# Editing a nanobody against a buckwheat 2S albumin

A helical surface that mixes hydrophobic and charged side chains poses a chemical problem: a binder must displace water without leaving buried polar groups unpaired. Here that surface belongs to the 2S seed storage albumin of Fagopyrum tataricum. All structures and binding effects described are computed, and none is measured.

Target sequence: RDEGFDLGETQMSSKCTRQVKMMEPELVKCNRYIAMDIMDDKYEEALSRIQGEGCESEEKFLRGCCVAMKEMEDECVCEWMKMMVENQKGRIGETLMRKGIRDLKELPNKCGISEMECHSRGNWYYV

Starting nanobody: QVQLVESGGGLVQAGGSLRLSCAASGFTLSTAIVAWFRRAPGKEREFVAAINVSTGSTFYTDSVKGRFTISRDHAKNTVSLQMNSLRPEDTAVYYCATPPGLGWNPYWGQGTRVTVSA

The two are predicted to dock like this:
């Protein structure tokens, strides 16, 4: 199993593992930002009601996400993105997956980080 | 790997009851929010109910309010959906999901089928 989403991730350095763990609270905000773009409104209303978070939190989530994008090395952001795509495989439909990957790849630009380029050339990086 | 598995579906007559279960593996539900969704053939997936496992707070879509009860079981690491007074329009595949803590979409299983006959 050495192709596709194989264990290129098993080569994630201790450095990137530490960065992902350290920045996890902010990286979760990246996931929340993307989820708000691609989830239905009723589920988002439910989350707002029972978590206490408001619907206008989209920009708040992006701001927190951008902290992680700016603090982490590009290599480690790329490995985190790969891990996020793997977590979704088999769990959501193709249309939502495609939208989510697009949003994920656009996060650095939304945070004002130009020229970030993930060096791994898998389909998920360039779809 | 984080996974949610649905069970408890089946065939039931209108007016009957079923209890669905959502079991977590690879993580503990104690601080999670768990939601149930359903999708009828030819329709889009719709939200049904959610529970904050930590606080017990719940939210239901209007069409099931008063008939469905979502609950938690910390010891079994599960969330259940008790469905009473079932109607043919409740016929769907039911899925449980948790908000992204490790991913940007709810985790989805294969679901459990509920068929309510007239």
């Amino acid at each position: 199993r050495d192709e596709g989403f194989d264990l290129g991730e098993t080569q994630m350095s201790s450095k990137c593992t530490r960065q992902v763990k350290m920045m996890e609270p902010e990286l979760v905000k990246c996931n929340r930002y993307i989820a708000m773009d691609i989830m239905d409104d009723k589920y988002e209303e439910a989350l707002s009601r029972i978590q206490g978070e408001g619907c206008e939190s989209e920009e708040k989530f992006l701001r927190g996400c951008c902290v992680a994008m700016k603090e982490m090395e590009d290599e480690c952001v790329c490995e985190w993105m790969k891990m996020m795509v793997e977590n979704q495989k088999g769990r959501i439909g193709e249309t939502l997956m495609r939208k989510g990957i697009r949003d994920l790849k656009e996060l650095p630009n939304k945070c004002g980080i130009s020229e970030m380029e993930c060096h791994s050339r898998g389909n998920w990086y360039y779809v | 790997q984080v996974q949610l598995v649905e069970s408890g579906g089946g065939l039931v007559q209108a007016g009957g009851s079923l209890r669905l279960s959502c079991a977590a593996s690879g993580f503990t539900l104690s601080t999670a929010i768990v939601a149930w969704f359903r999708r009828a053939p030819g329709k889009e997936r719709e939200f049904v109910a959610a529970i904050n496992v930590s606080t017990g707070s719940t939210f239901y879509t209007d069409s099931v309010k008063g008939r469905f009860t979502i609950s938690r079981d910390h010891a079994k690491n599960t969330v259940s959906l008790q469905m009473n007074s079932l109607r043919p329009e409740d016929t769907a595949v039911y899925y449980c999901a948790t908000p992204p803590g490790l991913g940007w979409n709810p985790y989805w299983g294969q679901g459990t089928r509920v068929t309510v006959s007239a």

Numbering is sequential along each chain and follows no antibody scheme. Each design edits the best design so far and is compared with it.

## The CDR loops and the target's helices

Combining p.Thr58Leu in CDR2 with p.Trp104Ser in CDR3 is predicted to diminish binding. Neither this design nor the starting nanobody can be placed reliably on the target, so contacts cannot explain the loss. Both edits are dropped.

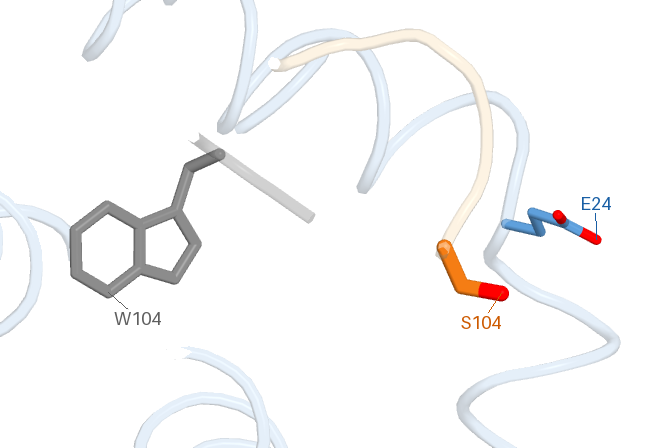
The p.Trp104Ser edit near target Glu24, with the old binder laid onto the new pose, the old side chain in gray, the new in orange and the target in blue. These views use one predicted model apiece and draw its polar contacts as dashes; the text follows the consensus of the predictions, so the two can differ.

The CDR3 edits p.Ala97Val and p.Pro106Trp leave predicted binding about the same. Both add hydrophobic bulk, but the binding geometry stays uncertain, and the starting sequence is retained.

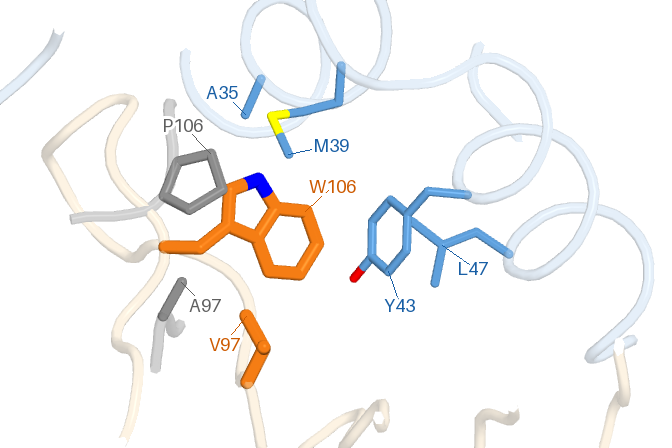
The p.Pro106Trp and p.Ala97Val edits with target Ala35, Met39, Tyr43 and Leu47.

Together, p.Ile33Val in CDR1 and p.Asn105Ala in CDR3 are predicted to boost binding slightly. A defined pose emerges, with Val33 against target Leu47, Ile50 and Gln51, and Ala105 against target Ile92. Smaller side chains may let the loops settle, though neither edit is isolated. Both are carried forward.

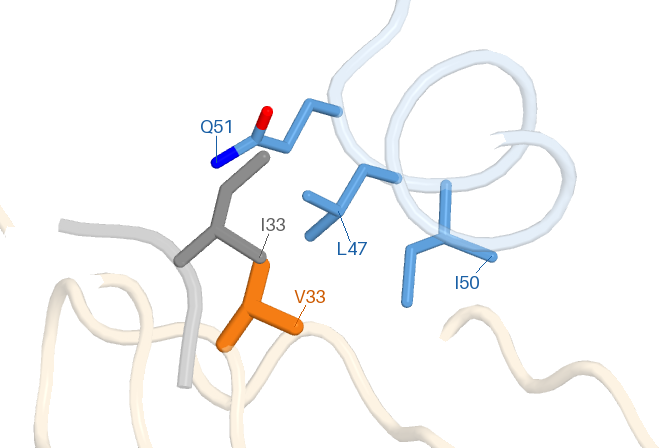
The p.Ile33Val edit beside target Leu47, Ile50 and Gln51.

With p.Trp104Phe and p.Ala105Gly in CDR3, predicted binding is essentially unchanged. Trp104 occupies a largely hydrophobic pocket that includes target Ile34, Ile38, Ile92 and Leu104. Phenylalanine keeps the first two and reaches target Met84, Val85, Met97 and Ile101, suggesting that either ring fits. Gly105 exchanges packing with target Ile92 for a backbone hydrogen bond to Gln88. Neither edit is kept.

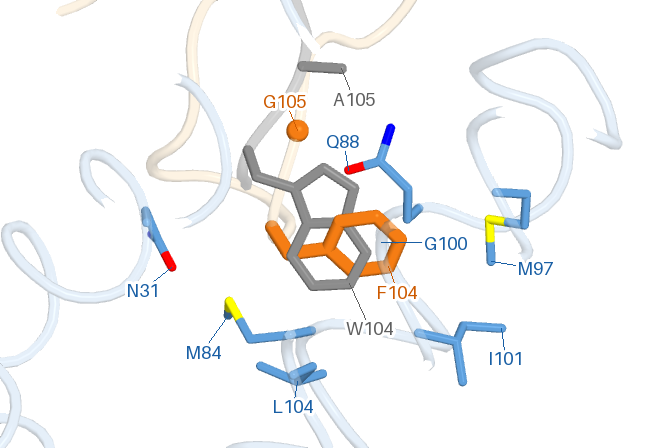
The p.Trp104Phe and p.Ala105Gly edits among target Met84, Gln88, Met97 and Ile101.

Pairing p.Ile51Tyr in CDR2 with p.Ala105Leu makes little difference to predicted binding. Ile51 only grazes target Ile50, and tyrosine finds no lasting partner. Leu105 adds target Met39 to the Ile92 contact, but the pose shifts and binder Val33 loses target Leu47 and Ile50. These effects may cancel, and the pair is set aside.

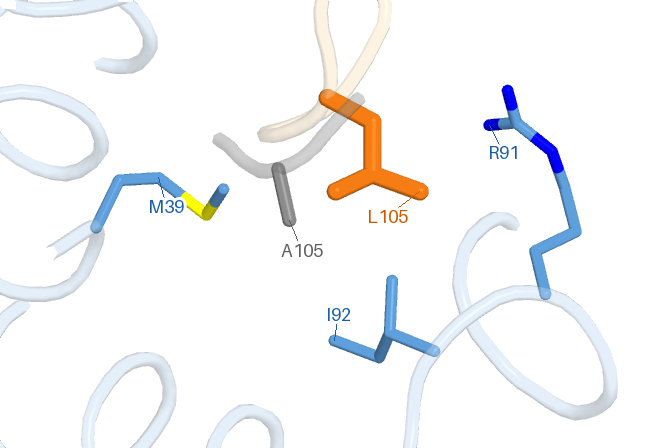
The p.Ala105Leu edit near target Met39, Arg91 and Ile92.

## The CDR3 tip

The adjacent edits p.Gly103Phe and p.Trp104Phe leave computed binding at about the same level. Beforehand, Gly103 lightly contacts target Asn31 and Gln88 while Trp104 fills the pocket. The edited nanobody has no dependable placement from which to read contacts, and it is not adopted.

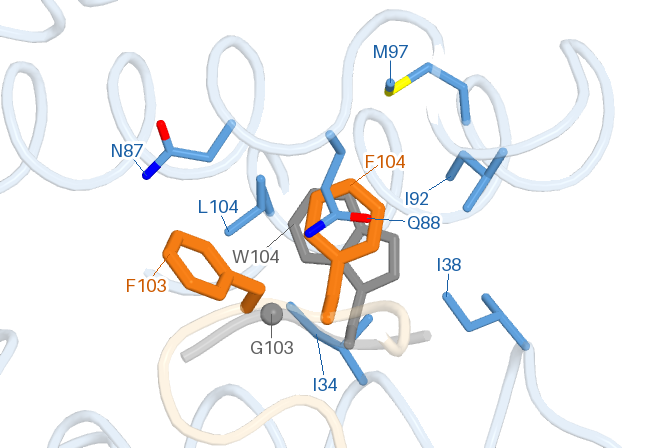
The p.Trp104Phe and p.Gly103Phe edits with target Ile34, Ile38, Asn87 and Gln88.

A design carrying p.Pro100Ser, p.Leu102Tyr and p.Trp104Phe is predicted to boost binding. Pro100 has no stable contact, whereas Ser100 makes a backbone hydrogen bond to target Asn31. The backbone bond at binder position 102 moves from target Asn31 to Asn87. Phe104 extends the pocket contacts to target Met84, Val85, Met97 and Ile101, and its backbone bonds to Gln88.

Binder Gly103 and Ala105 also gain backbone bonds, to target Asn31 and Gln88 respectively. Removing proline may free the loop to align its polar groups, but the gain belongs to the set, and all three edits are carried forward.

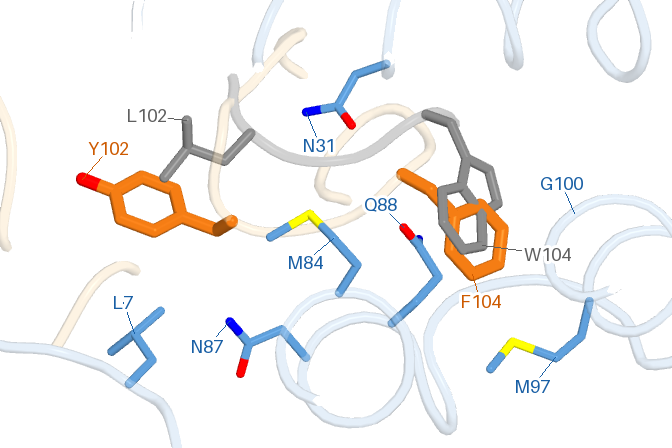
The p.Trp104Phe and p.Leu102Tyr edits among target Asn31, Met84, Asn87, Gln88 and Met97.

Introducing p.Gly101Thr, p.Gly103Ile and p.Ala105Phe is predicted to diminish binding. Thr101 gains a hydrogen bond to target Glu24, and Ile103 keeps the backbone bond to target Asn31. However, Phe105 takes over target Ile34 and Ile38, which binder Phe104 loses. The neighbouring rings may compete for one pocket. The edits are discarded.

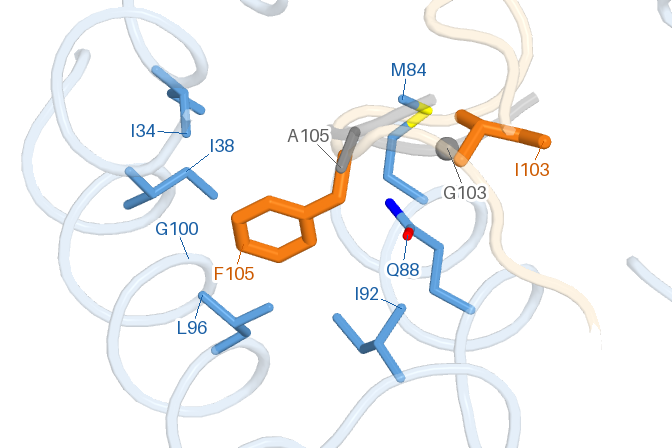
The p.Ala105Phe and p.Gly103Ile edits with target Ile34, Ile38, Gln88 and Ile92.

## The CDR2 flank and the pocket rim

Predicted binding holds steady with p.Phe59Tyr in CDR2 and p.Ser100Asn in CDR3. Phe59 lies against target Glu45, Ala46 and Arg49; tyrosine gives up Glu45 but hydrogen-bonds to Arg49. Asn100 loses the backbone bond to target Asn31, perhaps offsetting that gain. Neither edit is retained.

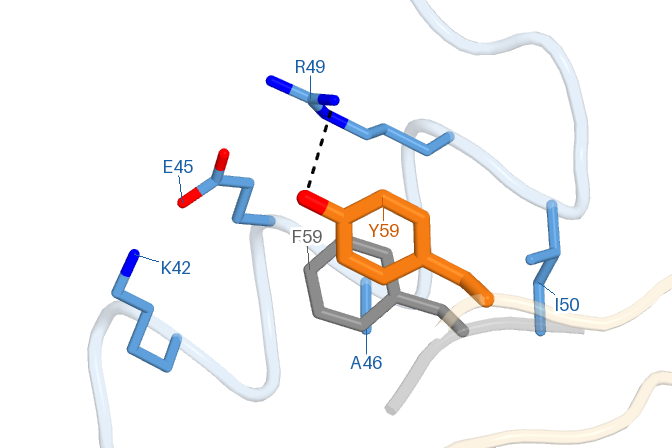
The p.Phe59Tyr edit beside target Glu45, Ala46 and Arg49.

The combination of p.Leu29Ile in CDR1 and p.Gly103Phe is predicted to be roughly neutral. Binder position 29 has no persistent contact in either form. Phe103 rests on target Asp6, Met84, Asn87 and Gln88, but backbone bonding to target Asn31 moves from binder positions 100 and 103 to Gly101. The loop appears to accommodate the ring without net benefit, and the best design so far stands.

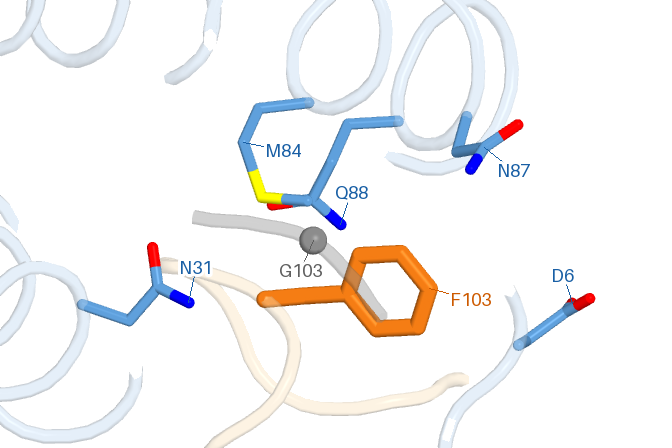
The p.Gly103Phe edit among target Asp6, Asn31, Met84, Asn87 and Gln88.

Making p.Phe59Trp alongside the CDR3 edit p.Pro106Gln scarcely alters predicted binding. Trp59 retains target Ala46 and Arg49. Gln106, like proline, contacts target Met39 and Tyr43, but bonds to Tyr43 in place of Gln88. Binder Gly101 gains backbone bonds while Phe104 loses target Ile34 and Ile38, a possibly even trade that is not taken forward.

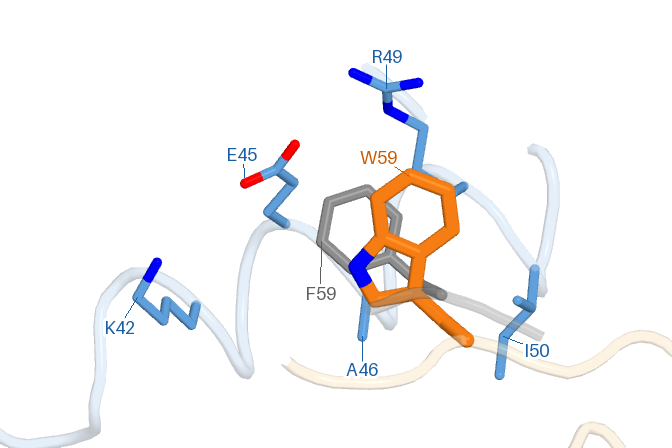
The p.Phe59Trp edit near target Glu45, Ala46 and Arg49.

Together, p.Asn52Asp in CDR2 and p.Gly103Ala are predicted to diminish binding. Asn52 hydrogen-bonds to the backbone of target Ile50; aspartate keeps only the packing, plausibly because its carboxylate cannot donate a hydrogen bond. Ala103 preserves the backbone bond to target Asn31, while framework Phe47 loses target Asp40. The pair is dropped.

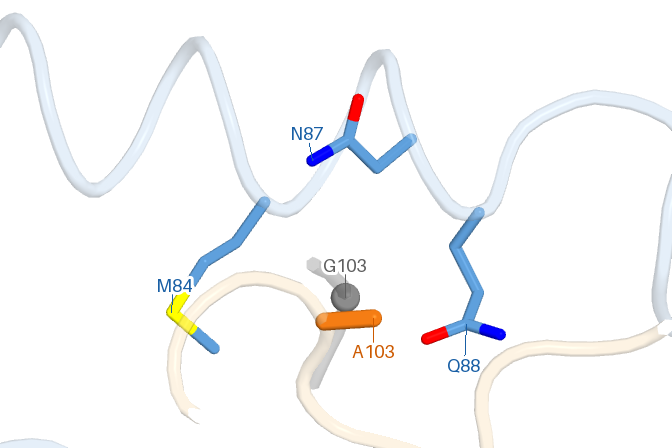
The p.Gly103Ala edit beside target Met84, Asn87 and Gln88.

## The hydrophobic pocket

Restoring two starting residues through p.Val33Ile and p.Phe104Trp leaves predicted binding much as it is. Ile33 touches the same target residues as valine. Trp104 stays in the pocket and hydrogen-bonds to target Asn31, although the pose shifts and binder Ser100 and Tyr102 lose their bonds to target Asn31 and Asn87. Both rings again seem acceptable. Val33 and Phe104 stay.

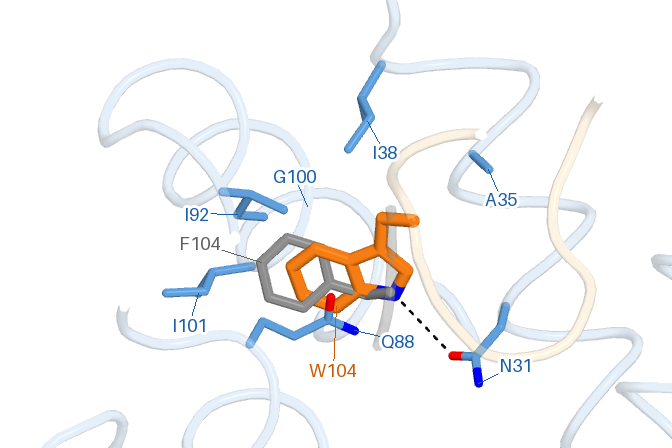
The p.Phe104Trp edit among target Asn31, Ile38, Gln88 and Ile92.

When p.Phe104Trp accompanies p.Ala105Asn, the edits are predicted to diminish binding. Trp104 remains in the pocket, but Asn105 replaces alanine's backbone bond to target Gln88 with bonding to Arg91. The pose shifts, and framework Phe37 and Phe47 lose target Met39 and Asp40 respectively. The new polar contacts may draw the nanobody out of register. Neither edit is kept.

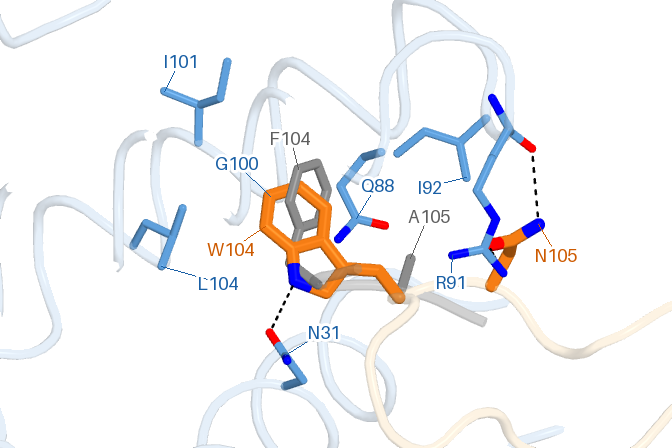
The p.Phe104Trp and p.Ala105Asn edits with target Asn31, Gln88, Arg91 and Ile92.

The set p.Asn52Tyr, p.Phe104Ser and p.Pro106Leu is predicted to diminish binding greatly. The replaced residues engage target Ile50, the pocket, and target Met39 and Tyr43 respectively, and no reliable pose survives. Serine is probably too small and polar for the pocket, although its share of the loss is unknown. The set is rejected.

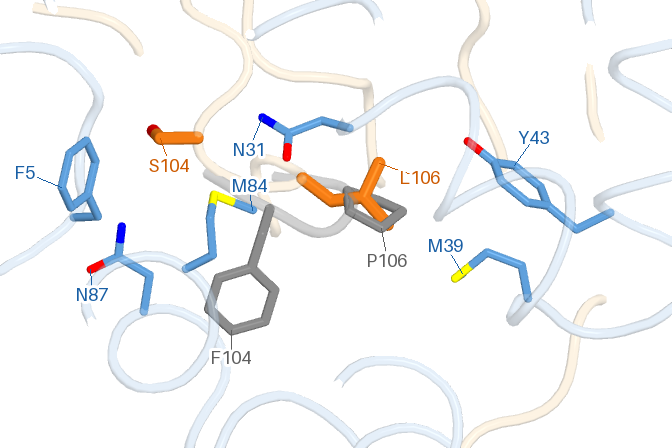
The p.Phe104Ser and p.Pro106Leu edits near target Met39, Tyr43 and Met84, with the old binder laid onto the new pose.

## Surfaces around the pocket

Combining p.Phe59Trp with p.Pro99Tyr in CDR3 is predicted to diminish binding. Pro99 only brushes target Tyr43 and Leu47, and the edited complex is too uncertain to supply new contacts. Since Trp59 is tolerated in an earlier design, tyrosine's bulk or the loss of proline's rigidity may be responsible. Both edits are dropped.

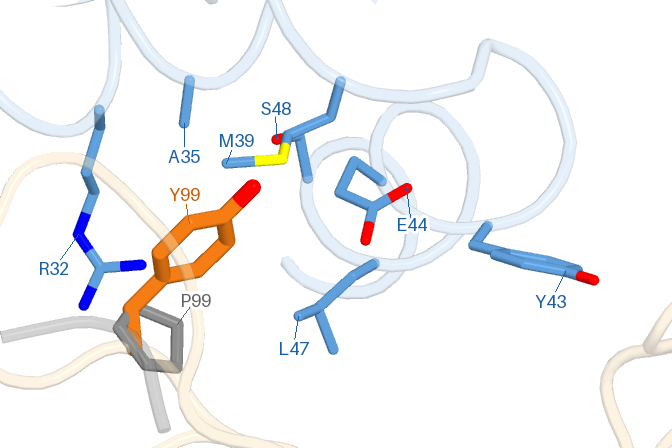
The p.Pro99Tyr edit near target Met39, Tyr43 and Leu47.

A design with p.Phe59Trp and p.Ala105Thr is predicted to diminish binding sharply. Beforehand, Phe59 covers target Glu45, Ala46 and Arg49, and the Ala105 backbone bonds to target Gln88. Branched threonine might distort the loop, but without a trustworthy pose the contacts cannot show this. The best design so far is unchanged.

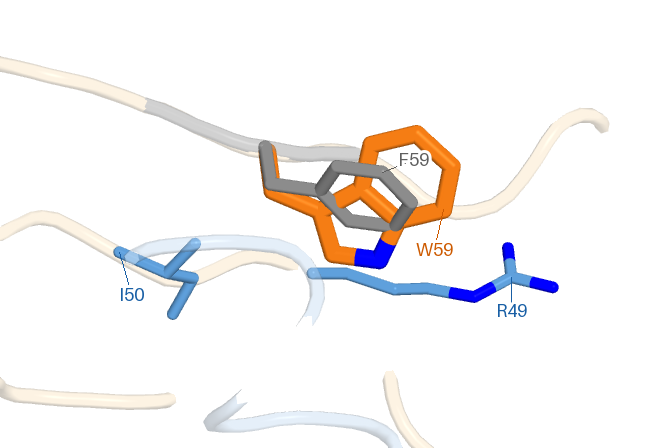
The p.Phe59Trp edit near target Arg49 and Ile50, with the old binder laid onto the new pose.

The CDR3 edits p.Gly101Arg and p.Gly103Ala are predicted to boost binding greatly. Gly101 merely skims target Val28, Asn31 and Met84, whereas Arg101 forms a salt bridge with target Glu24. Ala103 keeps the backbone bond to target Asn31 and adds packing against Asn87 and Gln88. Charge pairing and a closer fit appear to outweigh the contacts that binder Ser100 and Trp108 lose with target Asn31 and Arg91. Neither edit is tested alone, and both are kept.

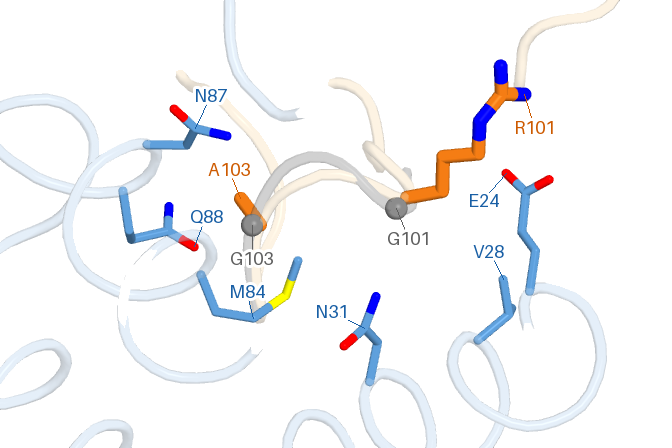
The p.Gly101Arg and p.Gly103Ala edits with target Glu24, Asn31, Asn87 and Gln88.

## The whole interface

The best design overall carries p.Ile33Val, p.Pro100Ser, p.Gly101Arg, p.Leu102Tyr, p.Gly103Ala, p.Trp104Phe and p.Asn105Ala. It is predicted to bind far better than the starting nanobody, with moderate confidence in the modelled interface.

Final sequence: QVQLVESGGGLVQAGGSLRLSCAASGFTLSTAVVAWFRRAPGKEREFVAAINVSTGSTFYTDSVKGRFTISRDHAKNTVSLQMNSLRPEDTAVYYCATPSRYAFAPYWGQGTRVTVSA

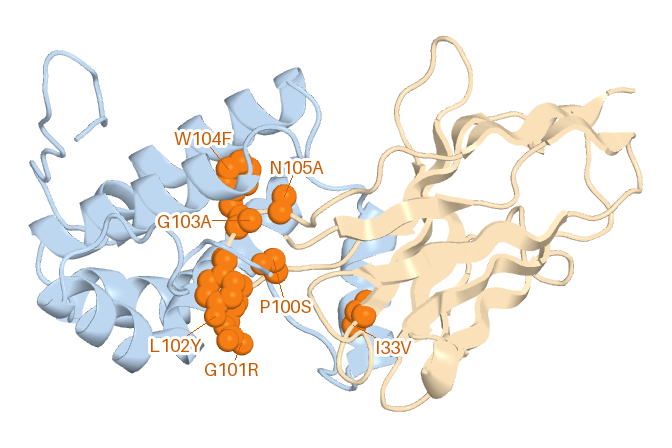
The whole final complex, with the target pale blue, the binder pale orange and side chains that differ from the start as orange spheres.

The predictions favor an aromatic anchor, phenylalanine or tryptophan, at binder position 104, surrounded by a CDR3 backbone that bonds to target Asn31, Asn87 and Gln88. The preferred loop includes Ser100 and Tyr102, pairs Arg101 with target Glu24, and has small alanines at 103 and 105.

Beyond the pocket, the models favor aliphatic Val33 and hydrogen-bonding Asn52 against target Ile50, and an aromatic residue at binder position 59 against target Ala46 and Arg49. Binder Phe37, Phe47 and Pro106 supply nonpolar surface around target Met39 and Tyr43.

Because the edits come in groups, the cautions are inferences. The predictions disfavor designs with serine at binder position 104, phenylalanine, asparagine or threonine at 105, aspartate or tyrosine at 52, or tyrosine at 99, and they give little reward for new contacts that displace the anchor or the framework.